Nanobody design against a Flavobacterium DUF7674 domain-containing protein

Target, the DUF7674 domain-containing protein: METKIKKTITEWLPEALQNSDTNGANDYQMLHAVSDYCLSLLDNAANTDKVTEAFKVVNMLYQEEHAYTRHCIENEFICNLIENSAAIRLKQYLNLMPQPLKEAFIKTLIEL

Starting nanobody: QVQLVESGGGSVQAGGSLRLSCAASGVNSVNVRWGWFRQAPGKQREFVAAIIDLIGQPYYADSVKGRFTITRDNAKNTMYLQMDSLKPEDTAVYYCNALVEDPSGRVLAYWGQGTQVTVSS

Here is the predicted structure of the unmutated complex.
């Protein structure tokens, strides 16, 4: 039984899954893997396009009108970025995020 | 170890004003988010106001916009919440909260013990 979260990440962001054990992973673990992928990339400016692409895919999922999906993204994707990034990187993420995801990021910073 | 200590709570009649303070110790500066939450009896804790350094502007809950003002004094490592035009609905325990980047680059949350604000009609 494959969720839209798992299907979308598998189809559009296969590189995010290469360094993570996603065998049997649930939606939270899949989003956590994408978050870890983004964390690993911003040490090198050459990877900005890859991070931007990941943010676009996550933003597509966020705009689905399902509260479950939005909560998964906020709790696993966004919280992991905030908790494991230096403050300067958080500013970089905001600059790269599409507007709906950016608003979710700010909401999460307010509510954490 | 980071500690947050609130002060300035008390009782006031509707229409009155109070100023809350939150002094931070054990850290040179609060550098991610510094803000106030409140919890009324029988209700969930709710956001009131915050300064988010990444964005450089204050944010307010809709219920307090125009009445409350959040500021900080970096020299004293203290944040303030000026509360004007107080209403009985503002009665709650007010909690100071900070997100602070530690030396390893992790962002951690800290909470104060809370200060009671009571607004009578």
């Amino acid at each position: 039984m494959e969720t839209k979260i798992k299907k979308t990440i598998t189809e559009w962001l296969p590189e995010a899954l290469q360094n993570s054990d996603t065998n049997g992973a649930n939606d939270y673990q899949m989003l956590h893997a994408v978050s870890d992928y983004c964390l690993s990339l911003l040490d090198n400016a050459a990877n900005t396009d890859k991070v931007t692409e990941a943010f676009k895919v996550v933003n597509m999922l966020y705009q689905e009108e399902h509260a479950y999906t939005r909560h998964c993204i906020e709790n696993e994707f966004i919280c992991n970025l905030i908790e494991n990034s230096a403050a300067i990187r958080l500013k970089q993420y905001l600059n790269l995020m599409p507007q709906p995801l950016k608003e979710a990021f700010i909401k999460t910073l307010i509510e954490l | 170890q980071v500690q947050l200590v609130e002060s300035g709570g008390g009782s006031v009649q509707a229409g009155g004003s109070l100023r809350l303070s939150c002094a931070a110790s054990g850290v040179n500066s609060v550098n991610v988010r510094w803000g106030w939450f409140r919890q009324a009896p029988g209700k969930q804790r709710e956001f009131v106001a915050a300064i988010i350094d990444l964005i450089g502007q204050p944010y307010y809950a809709d219920s307090v916009k125009g009445r409350f003002t959040i500021t900080r004094d970096n020299a004293k490592n203290t944040m303030y919440l000026q509360m004007d035009s107080l209403k009985p609905e503002d009665t709650a325990v007010y909690y100071c909260n900070a997100l602070v980047e530690d030396p390893s680059g992790r962002v951690l949350a800290y909470w104060g013990q809370g200060t009671q604000v009571t607004v009578s009609s």

The site is a mostly helical surface running from target Ile82 to Leu112, the last residue of the chain shown. At the start, binder Phe47, Ile52, Leu54, Ile55, Tyr59 and Leu99 cover a nonpolar patch formed by target Leu90, Leu94, Ile106, Leu109, Ile110 and Leu112. Binder Arg33 and Glu101 hydrogen-bond to the target backbone. Numbering is sequential along each chain and follows no antibody scheme. All structures and outcomes are computed rather than measured, and may be mistaken.

1. By the model's reckoning, the variant with valine in place of Ile52 binds about as well as the running best, here the starting nanobody. This CDR2 isoleucine rests against target Leu109 and Ile110. The shorter valine reaches only Leu109 but keeps the branched, nonpolar character, which may be enough. Ile52 stays.

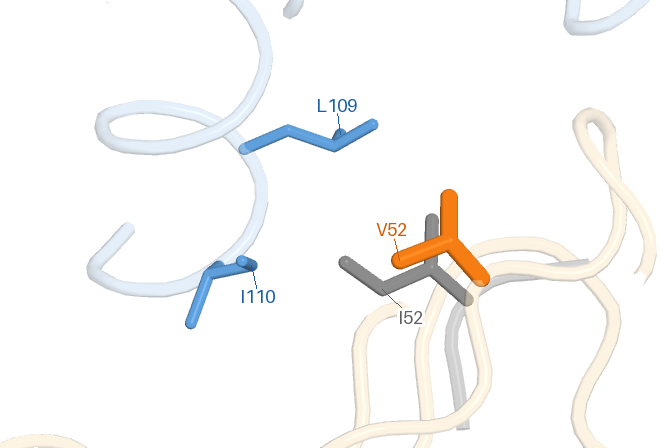
Valine in place of Ile52 beside target Leu109 and Ile110, with the old side chain gray, the new one orange and the target blue. Each close-up shows one of several predicted models, with close polar atoms joined by dashes; the text follows the consensus of the predictions, so the two can differ.

2. Proline in place of Asn97 is predicted to make the binder less potent. Asn97, at the base of CDR3, only grazes target Leu112, and the variant has no reliable placement on the target. Proline lacks a backbone NH and may distort the strand leading into the loop.

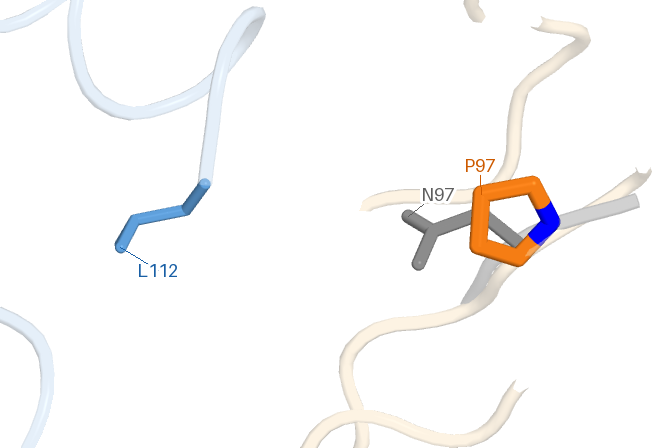
Proline in place of Asn97 near target Leu112, overlaid on the earlier pose.

3. Methionine in place of Leu99, with lysine in place of Arg106, seems to hurt predicted binding. In CDR3, Leu99 lies against target Leu112, while Arg106 brushes Glu83 and Asn84. Both edits are conservative, yet the model finds no convincing complex, and either could be responsible.

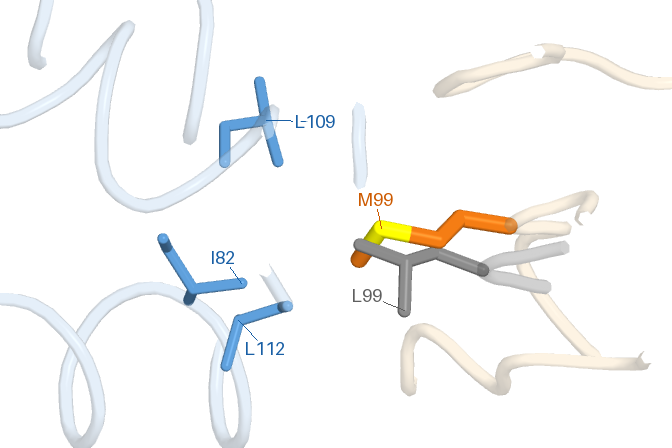
Methionine in place of Leu99, with target Ile82, Leu109 and Leu112.

4. The model rates the variant with phenylalanine in place of Asn97 and serine in place of Arg106 a weaker binder than the running best. Both original residues touch the target only lightly, and the variant's pose is uncertain. An aromatic ring may crowd target Leu112, but the serine's effect cannot be separated out.

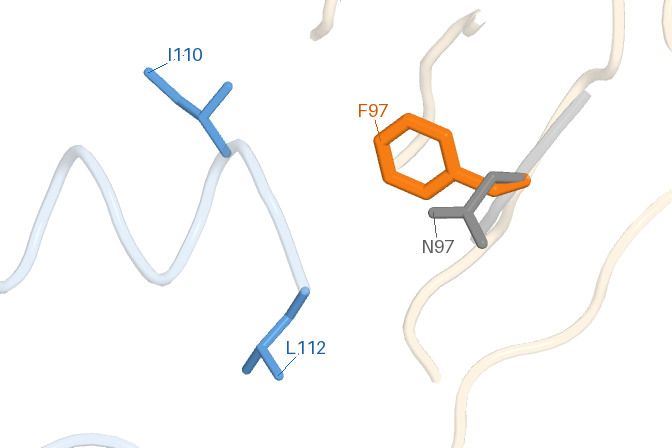
Phenylalanine in place of Asn97 near target Ile110 and Leu112, overlaid on the earlier pose.

5. Tryptophan in place of Val107 is expected to lower potency. This CDR3 valine skims target Ile82, Glu83 and Ser85. No dependable pose emerges with tryptophan, which suggests too little room for a large ring.

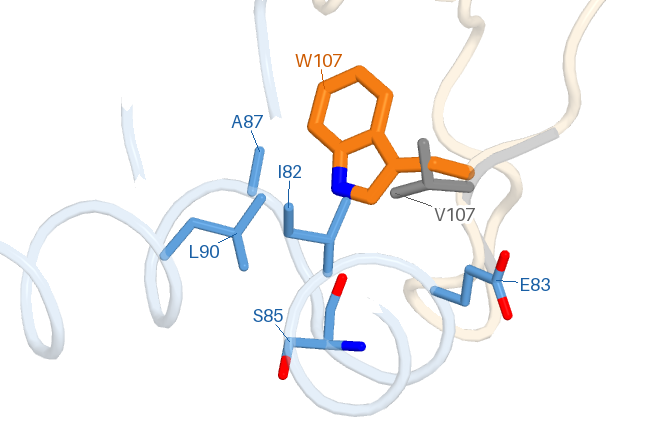
Tryptophan in place of Val107 near target Ile82, Glu83 and Ser85, overlaid on the earlier pose.

6. Glycine in place of Arg33 appears to hurt in the model. From CDR1, the arginine hydrogen-bonds to the backbone of target Leu109, Ile110 and Leu112 and leans on Ile110. Exposed carbonyls at a helix end suit a positively charged donor. Glycine offers no such group, which probably explains why the pose becomes uncertain.

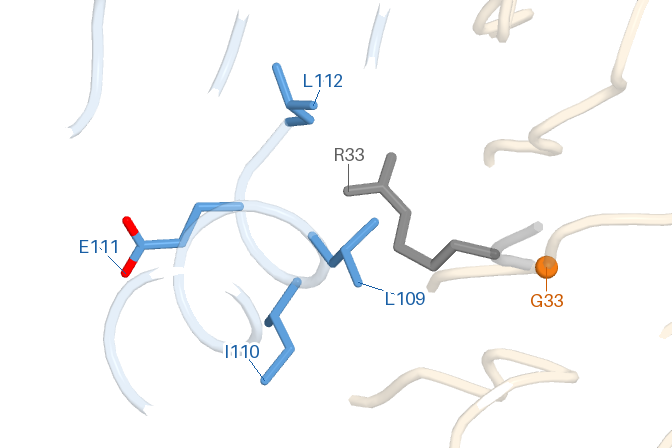
Glycine in place of Arg33 near target Leu109 to Leu112, overlaid on the earlier pose.

7. By the model's estimate, the variant with lysine in place of Asn97 and isoleucine in place of Glu101 is a weaker binder. In CDR3, Glu101 sits against target Ala86 and Ala87 and hydrogen-bonds to the Ala87 backbone, which an isoleucine side chain cannot do. The variant has no trustworthy pose, though lysine beside target Leu112 may share the blame.

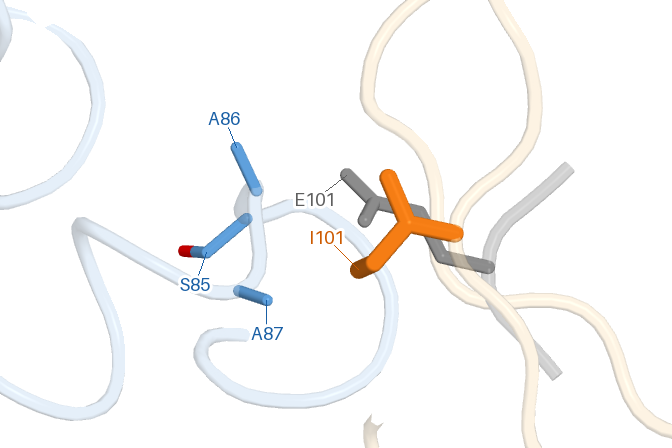
Isoleucine in place of Glu101, with target Ser85, Ala86 and Ala87.

8. Isoleucine in place of Leu54, with threonine in place of Val107, is predicted to make the binder more potent. In CDR2, Leu54 meets only target Leu90, whereas isoleucine also reaches Lys91 and Leu94. Where valine made glancing contact, Thr107 nestles against target Ile82, hydrogen-bonds to the backbone of Ile82 and Ser85, and pairs its own backbone with that of Glu83. Threonine adds a hydroxyl to a valine-sized frame, which plausibly suits this exposed backbone. Neither edit is tested alone, and both enter the running best.

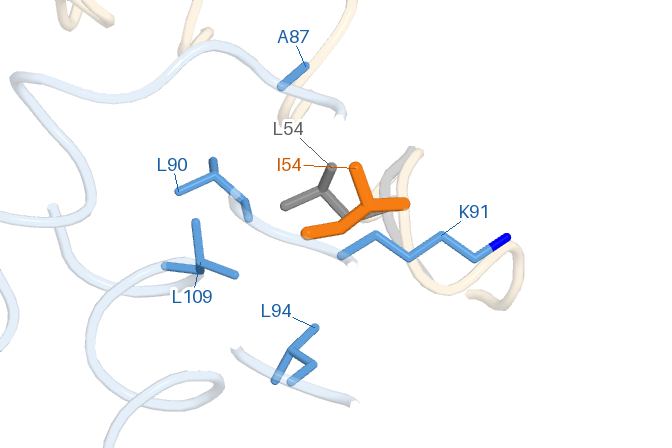
Isoleucine in place of Leu54, with target Leu90, Lys91 and Leu94.

9. Valine in place of Glu101 seems to hurt predicted binding. The glutamate still touches target Ala86 and bonds to the Ala87 backbone, while the variant cannot be placed with confidence. This single edit supports the idea that the helix beginning here favors a hydrogen-bond acceptor over a nonpolar group.

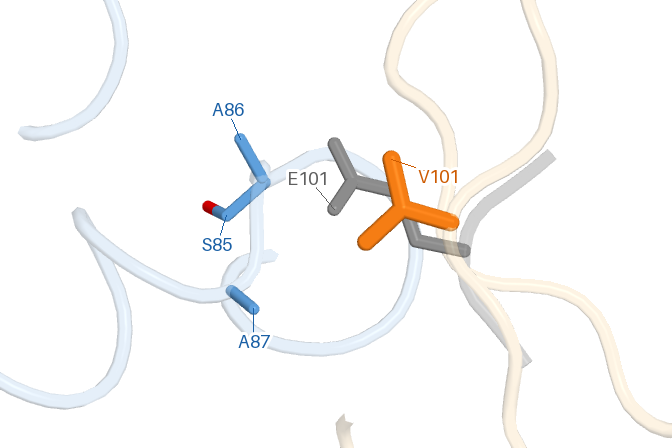
Valine in place of Glu101, with target Ser85, Ala86 and Ala87.

10. By the model's reckoning, the variant with histidine in place of Asn97 binds more weakly than the running best. The light contact with target Leu112 gives way to an uncertain pose. Histidine is also polar, so asparagine's size or geometry may be what matters.

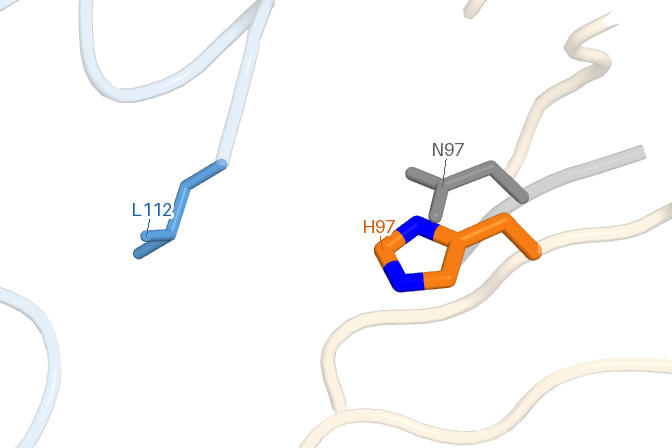
Histidine in place of Asn97, with target Leu112.

11. Lysine in place of Arg33 is expected to raise potency. It keeps arginine's bonds to the backbone of target Leu109, Ile110 and Leu112, and its contact with Ile110. Elsewhere, binder Asn97 now hydrogen-bonds to the Leu112 backbone, and binder Gly105 forms a backbone-to-backbone bond with target Ala86. The smaller charged tip may let CDR3 settle closer. Lys33 is carried forward.

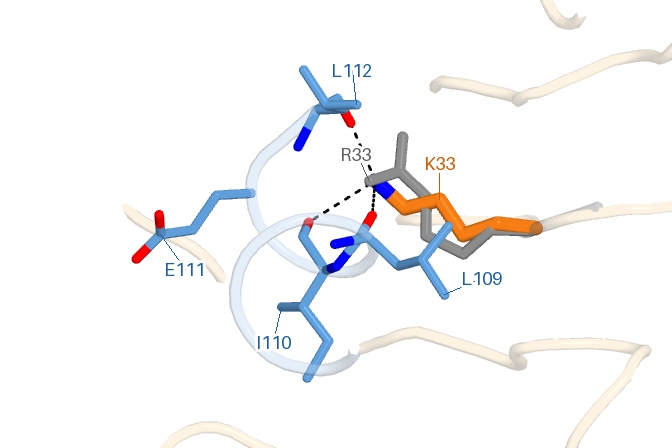
Lysine in place of Arg33, with target Leu109 to Leu112.

12. Arginine in place of both Leu99 and Thr107 appears to hurt badly in the model. Leu99 covers target Leu112, and Thr107 fits against Ile82, Glu83 and Ser85. The variant has no credible pose, perhaps because long, charged side chains fit poorly at one or both of these close contacts.

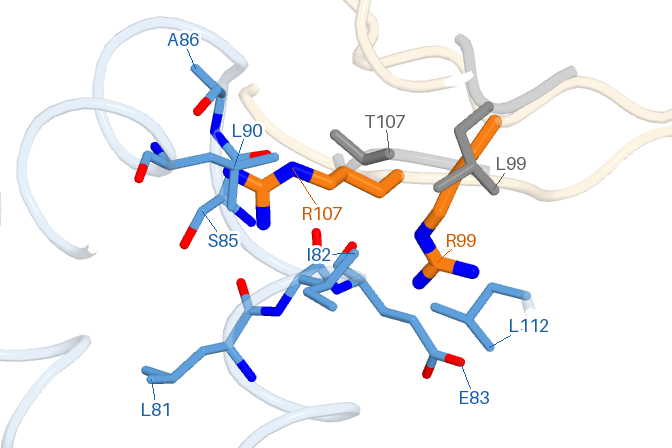
Arginine in place of Leu99 and Thr107 near target Ile82, Glu83, Ser85 and Leu112, overlaid on the earlier pose.

13. The model rates the variant with arginine in place of both Ile52 and Tyr59 a far weaker binder. These CDR2 residues together cover target Ile106, Leu109 and Ile110. Burying charge against that nonpolar face is likely to be costly, and no reliable complex results. The share of each edit is unknown.

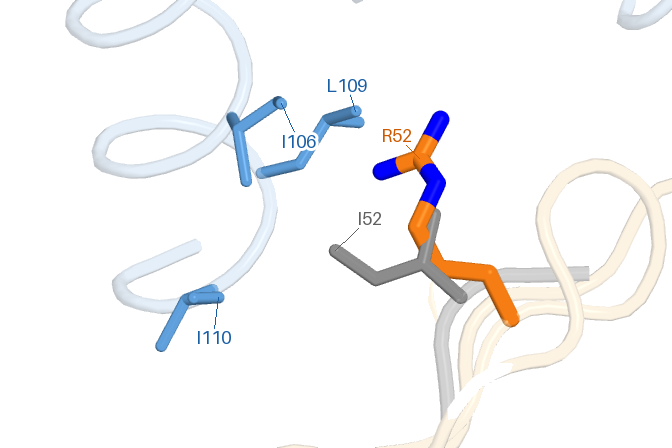
Arginine in place of Ile52 near target Ile106, Leu109 and Ile110, overlaid on the earlier pose.

14. Methionine in place of Ile52 is predicted to make the binder much less potent. The fit against target Leu109 and Ile110 gives way to an uncertain pose, although methionine is also nonpolar. Since valine is tolerated, the position seems to need a compact, branched shape.

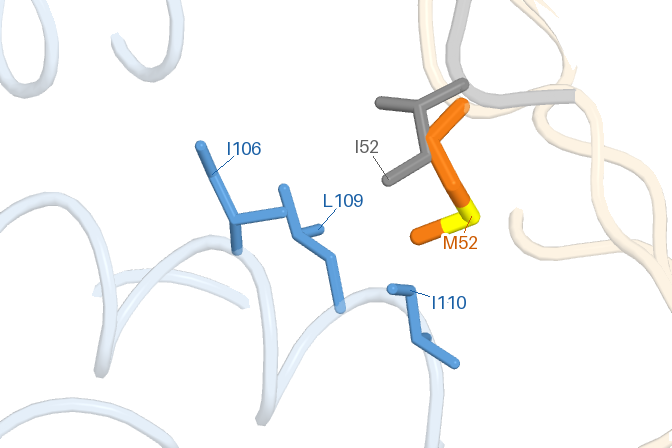
Methionine in place of Ile52 near target Ile106, Leu109 and Ile110, overlaid on the earlier pose.

15. Threonine in place of Asn28 seems to help predicted binding. Neither residue at this CDR1 position makes lasting contact with the target, so the contacts do not explain the gain. Thr28 joins the running best.

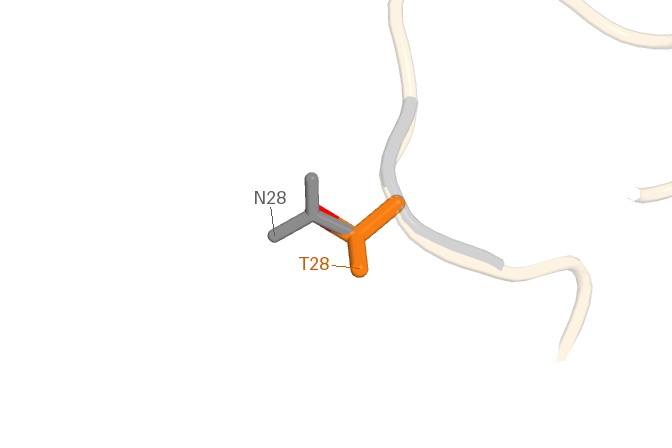
Threonine in place of Asn28, with no target residue close enough to draw.

16. By the model's estimate, the variant with leucine in place of Arg106 is a weaker binder than the running best. Arg106 by now hydrogen-bonds to the backbone of target Glu83, whereas leucine simply rests on Asn84. Binder Val32 also loses target Ala87 and Leu90, and binder Ile54 loses Ala87, so the missing bond may let the nanobody shift.

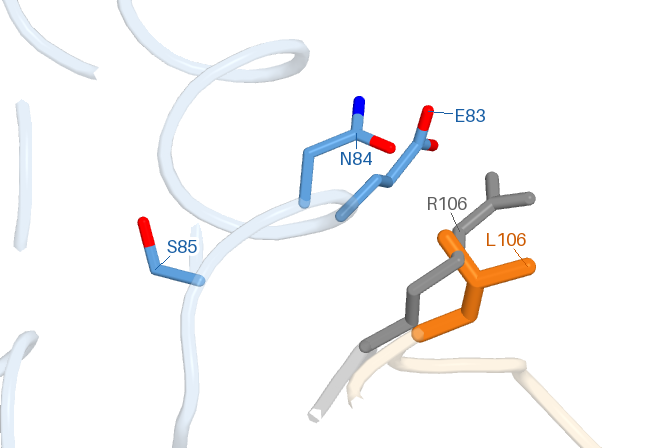
Leucine in place of Arg106, with target Glu83, Asn84 and Ser85.

17. Aspartate in place of Ile52, with alanine in place of Gly105, is expected to reduce potency sharply. Aspartate loses contact with target Leu109 and Ile110, and alanine trades glycine's backbone bond with Ala86 for simple packing. Binder Ala50, Ile54 and Thr107 gain contacts, but Val32 leaves target Ala87 and Leu90, and Lys33 loses its bond to Leu109. A charge facing the nonpolar patch is a plausible cause, though neither edit is isolated.

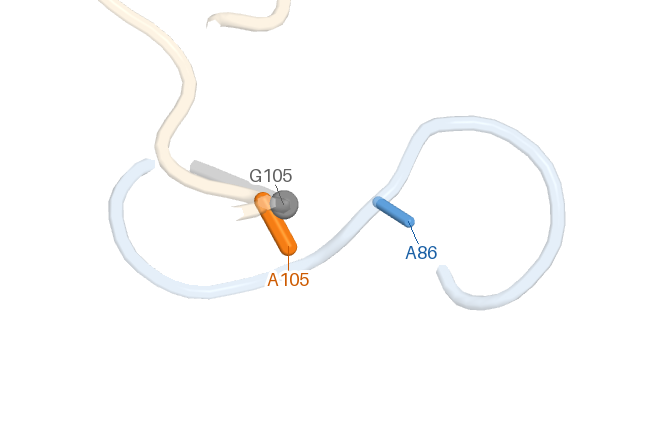
Alanine in place of Gly105, with target Ala86.

18. Valine in place of Asp53, with aspartate in place of Gly56, appears to help in the model. Neither CDR2 position holds a steady contact before or after, and binder Ile54 even loses target Lys91. The contacts leave the gain unexplained, and both edits are kept.

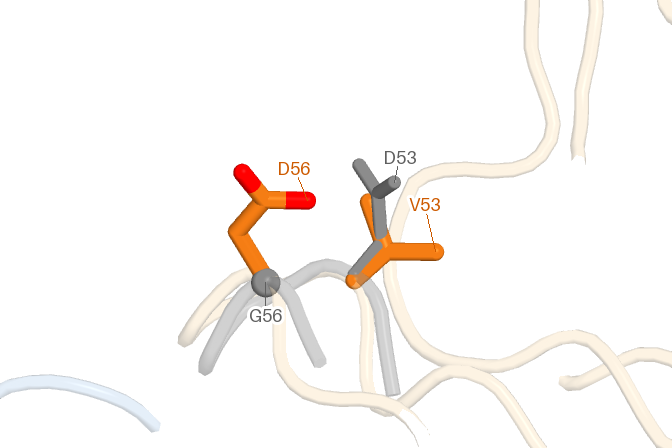
Valine in place of Asp53 and aspartate in place of Gly56, with no target residue close enough to draw.

19. By the model's reckoning, the variant with leucine in place of both Asn31 and Ile55 is a far weaker binder. In CDR1, Leu31 gives up asparagine's faint contact with target Ala87. In CDR2, Leu55 sits more firmly than isoleucine on target Leu94 and Ile106, and elsewhere binder Val30 gains Ala87. However, binder Ile54 loses Ala87 and Leu94, so added packing may come at a neighbor's expense. Either edit could be the cause.

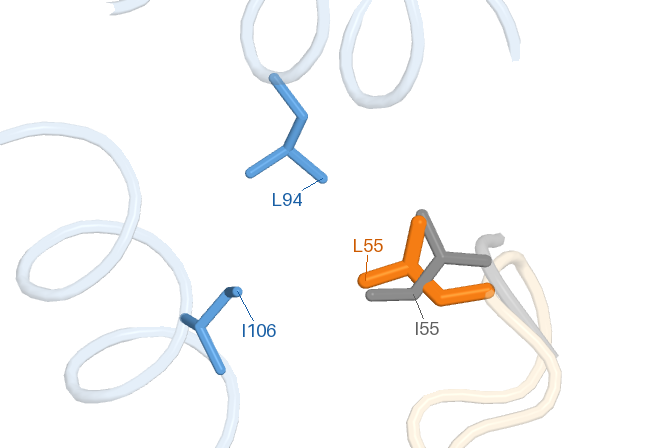
Leucine in place of Ile55, with target Leu94 and Ile106.

The overall best is variant 18, which carries the edits Thr28, Lys33, Val53, Ile54, Asp56 and Thr107. Its interface is modelled with confidence, and it is predicted to bind far better than the starting nanobody.

Final nanobody: QVQLVESGGGSVQAGGSLRLSCAASGVTSVNVKWGWFRQAPGKQREFVAAIIVIIDQPYYADSVKGRFTITRDNAKNTMYLQMDSLKPEDTAVYYCNALVEDPSGRTLAYWGQGTQVTVSS

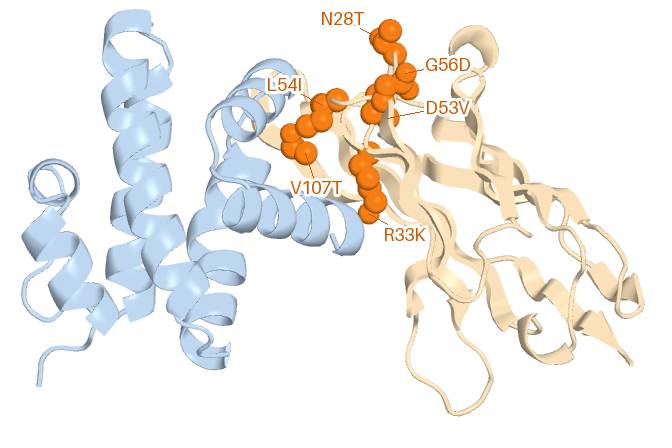
The final complex, with the target pale blue, the binder pale orange and the side chains that differ from the start as orange spheres.

For this target, the predictions favor a closely fitted nonpolar center bordered by hydrogen bonds to the target backbone. Binder Phe47, Ile52, Tyr59 and Leu99 cover target Ile106, Leu109, Ile110 and Leu112, while binder Val32 and Ile54 cover Ala87, Leu90 and Leu94. Position 52 does best with a compact, branched side chain, isoleucine or valine.

At the target's chain end, the predictions favor a positively charged donor at binder position 33, lysine over arginine, with asparagine at 97. Along target Ile82 to Ala87, they favor the binder's Glu101 as an acceptor, Gly105 for backbone pairing, Arg106 for its bond to Glu83, and a small side chain such as threonine at 107. They disfavor methionine or charge at 52, loss of the side chain at 33, replacement of Asn97, nonpolar residues at 101 or 106, and bulk at 107.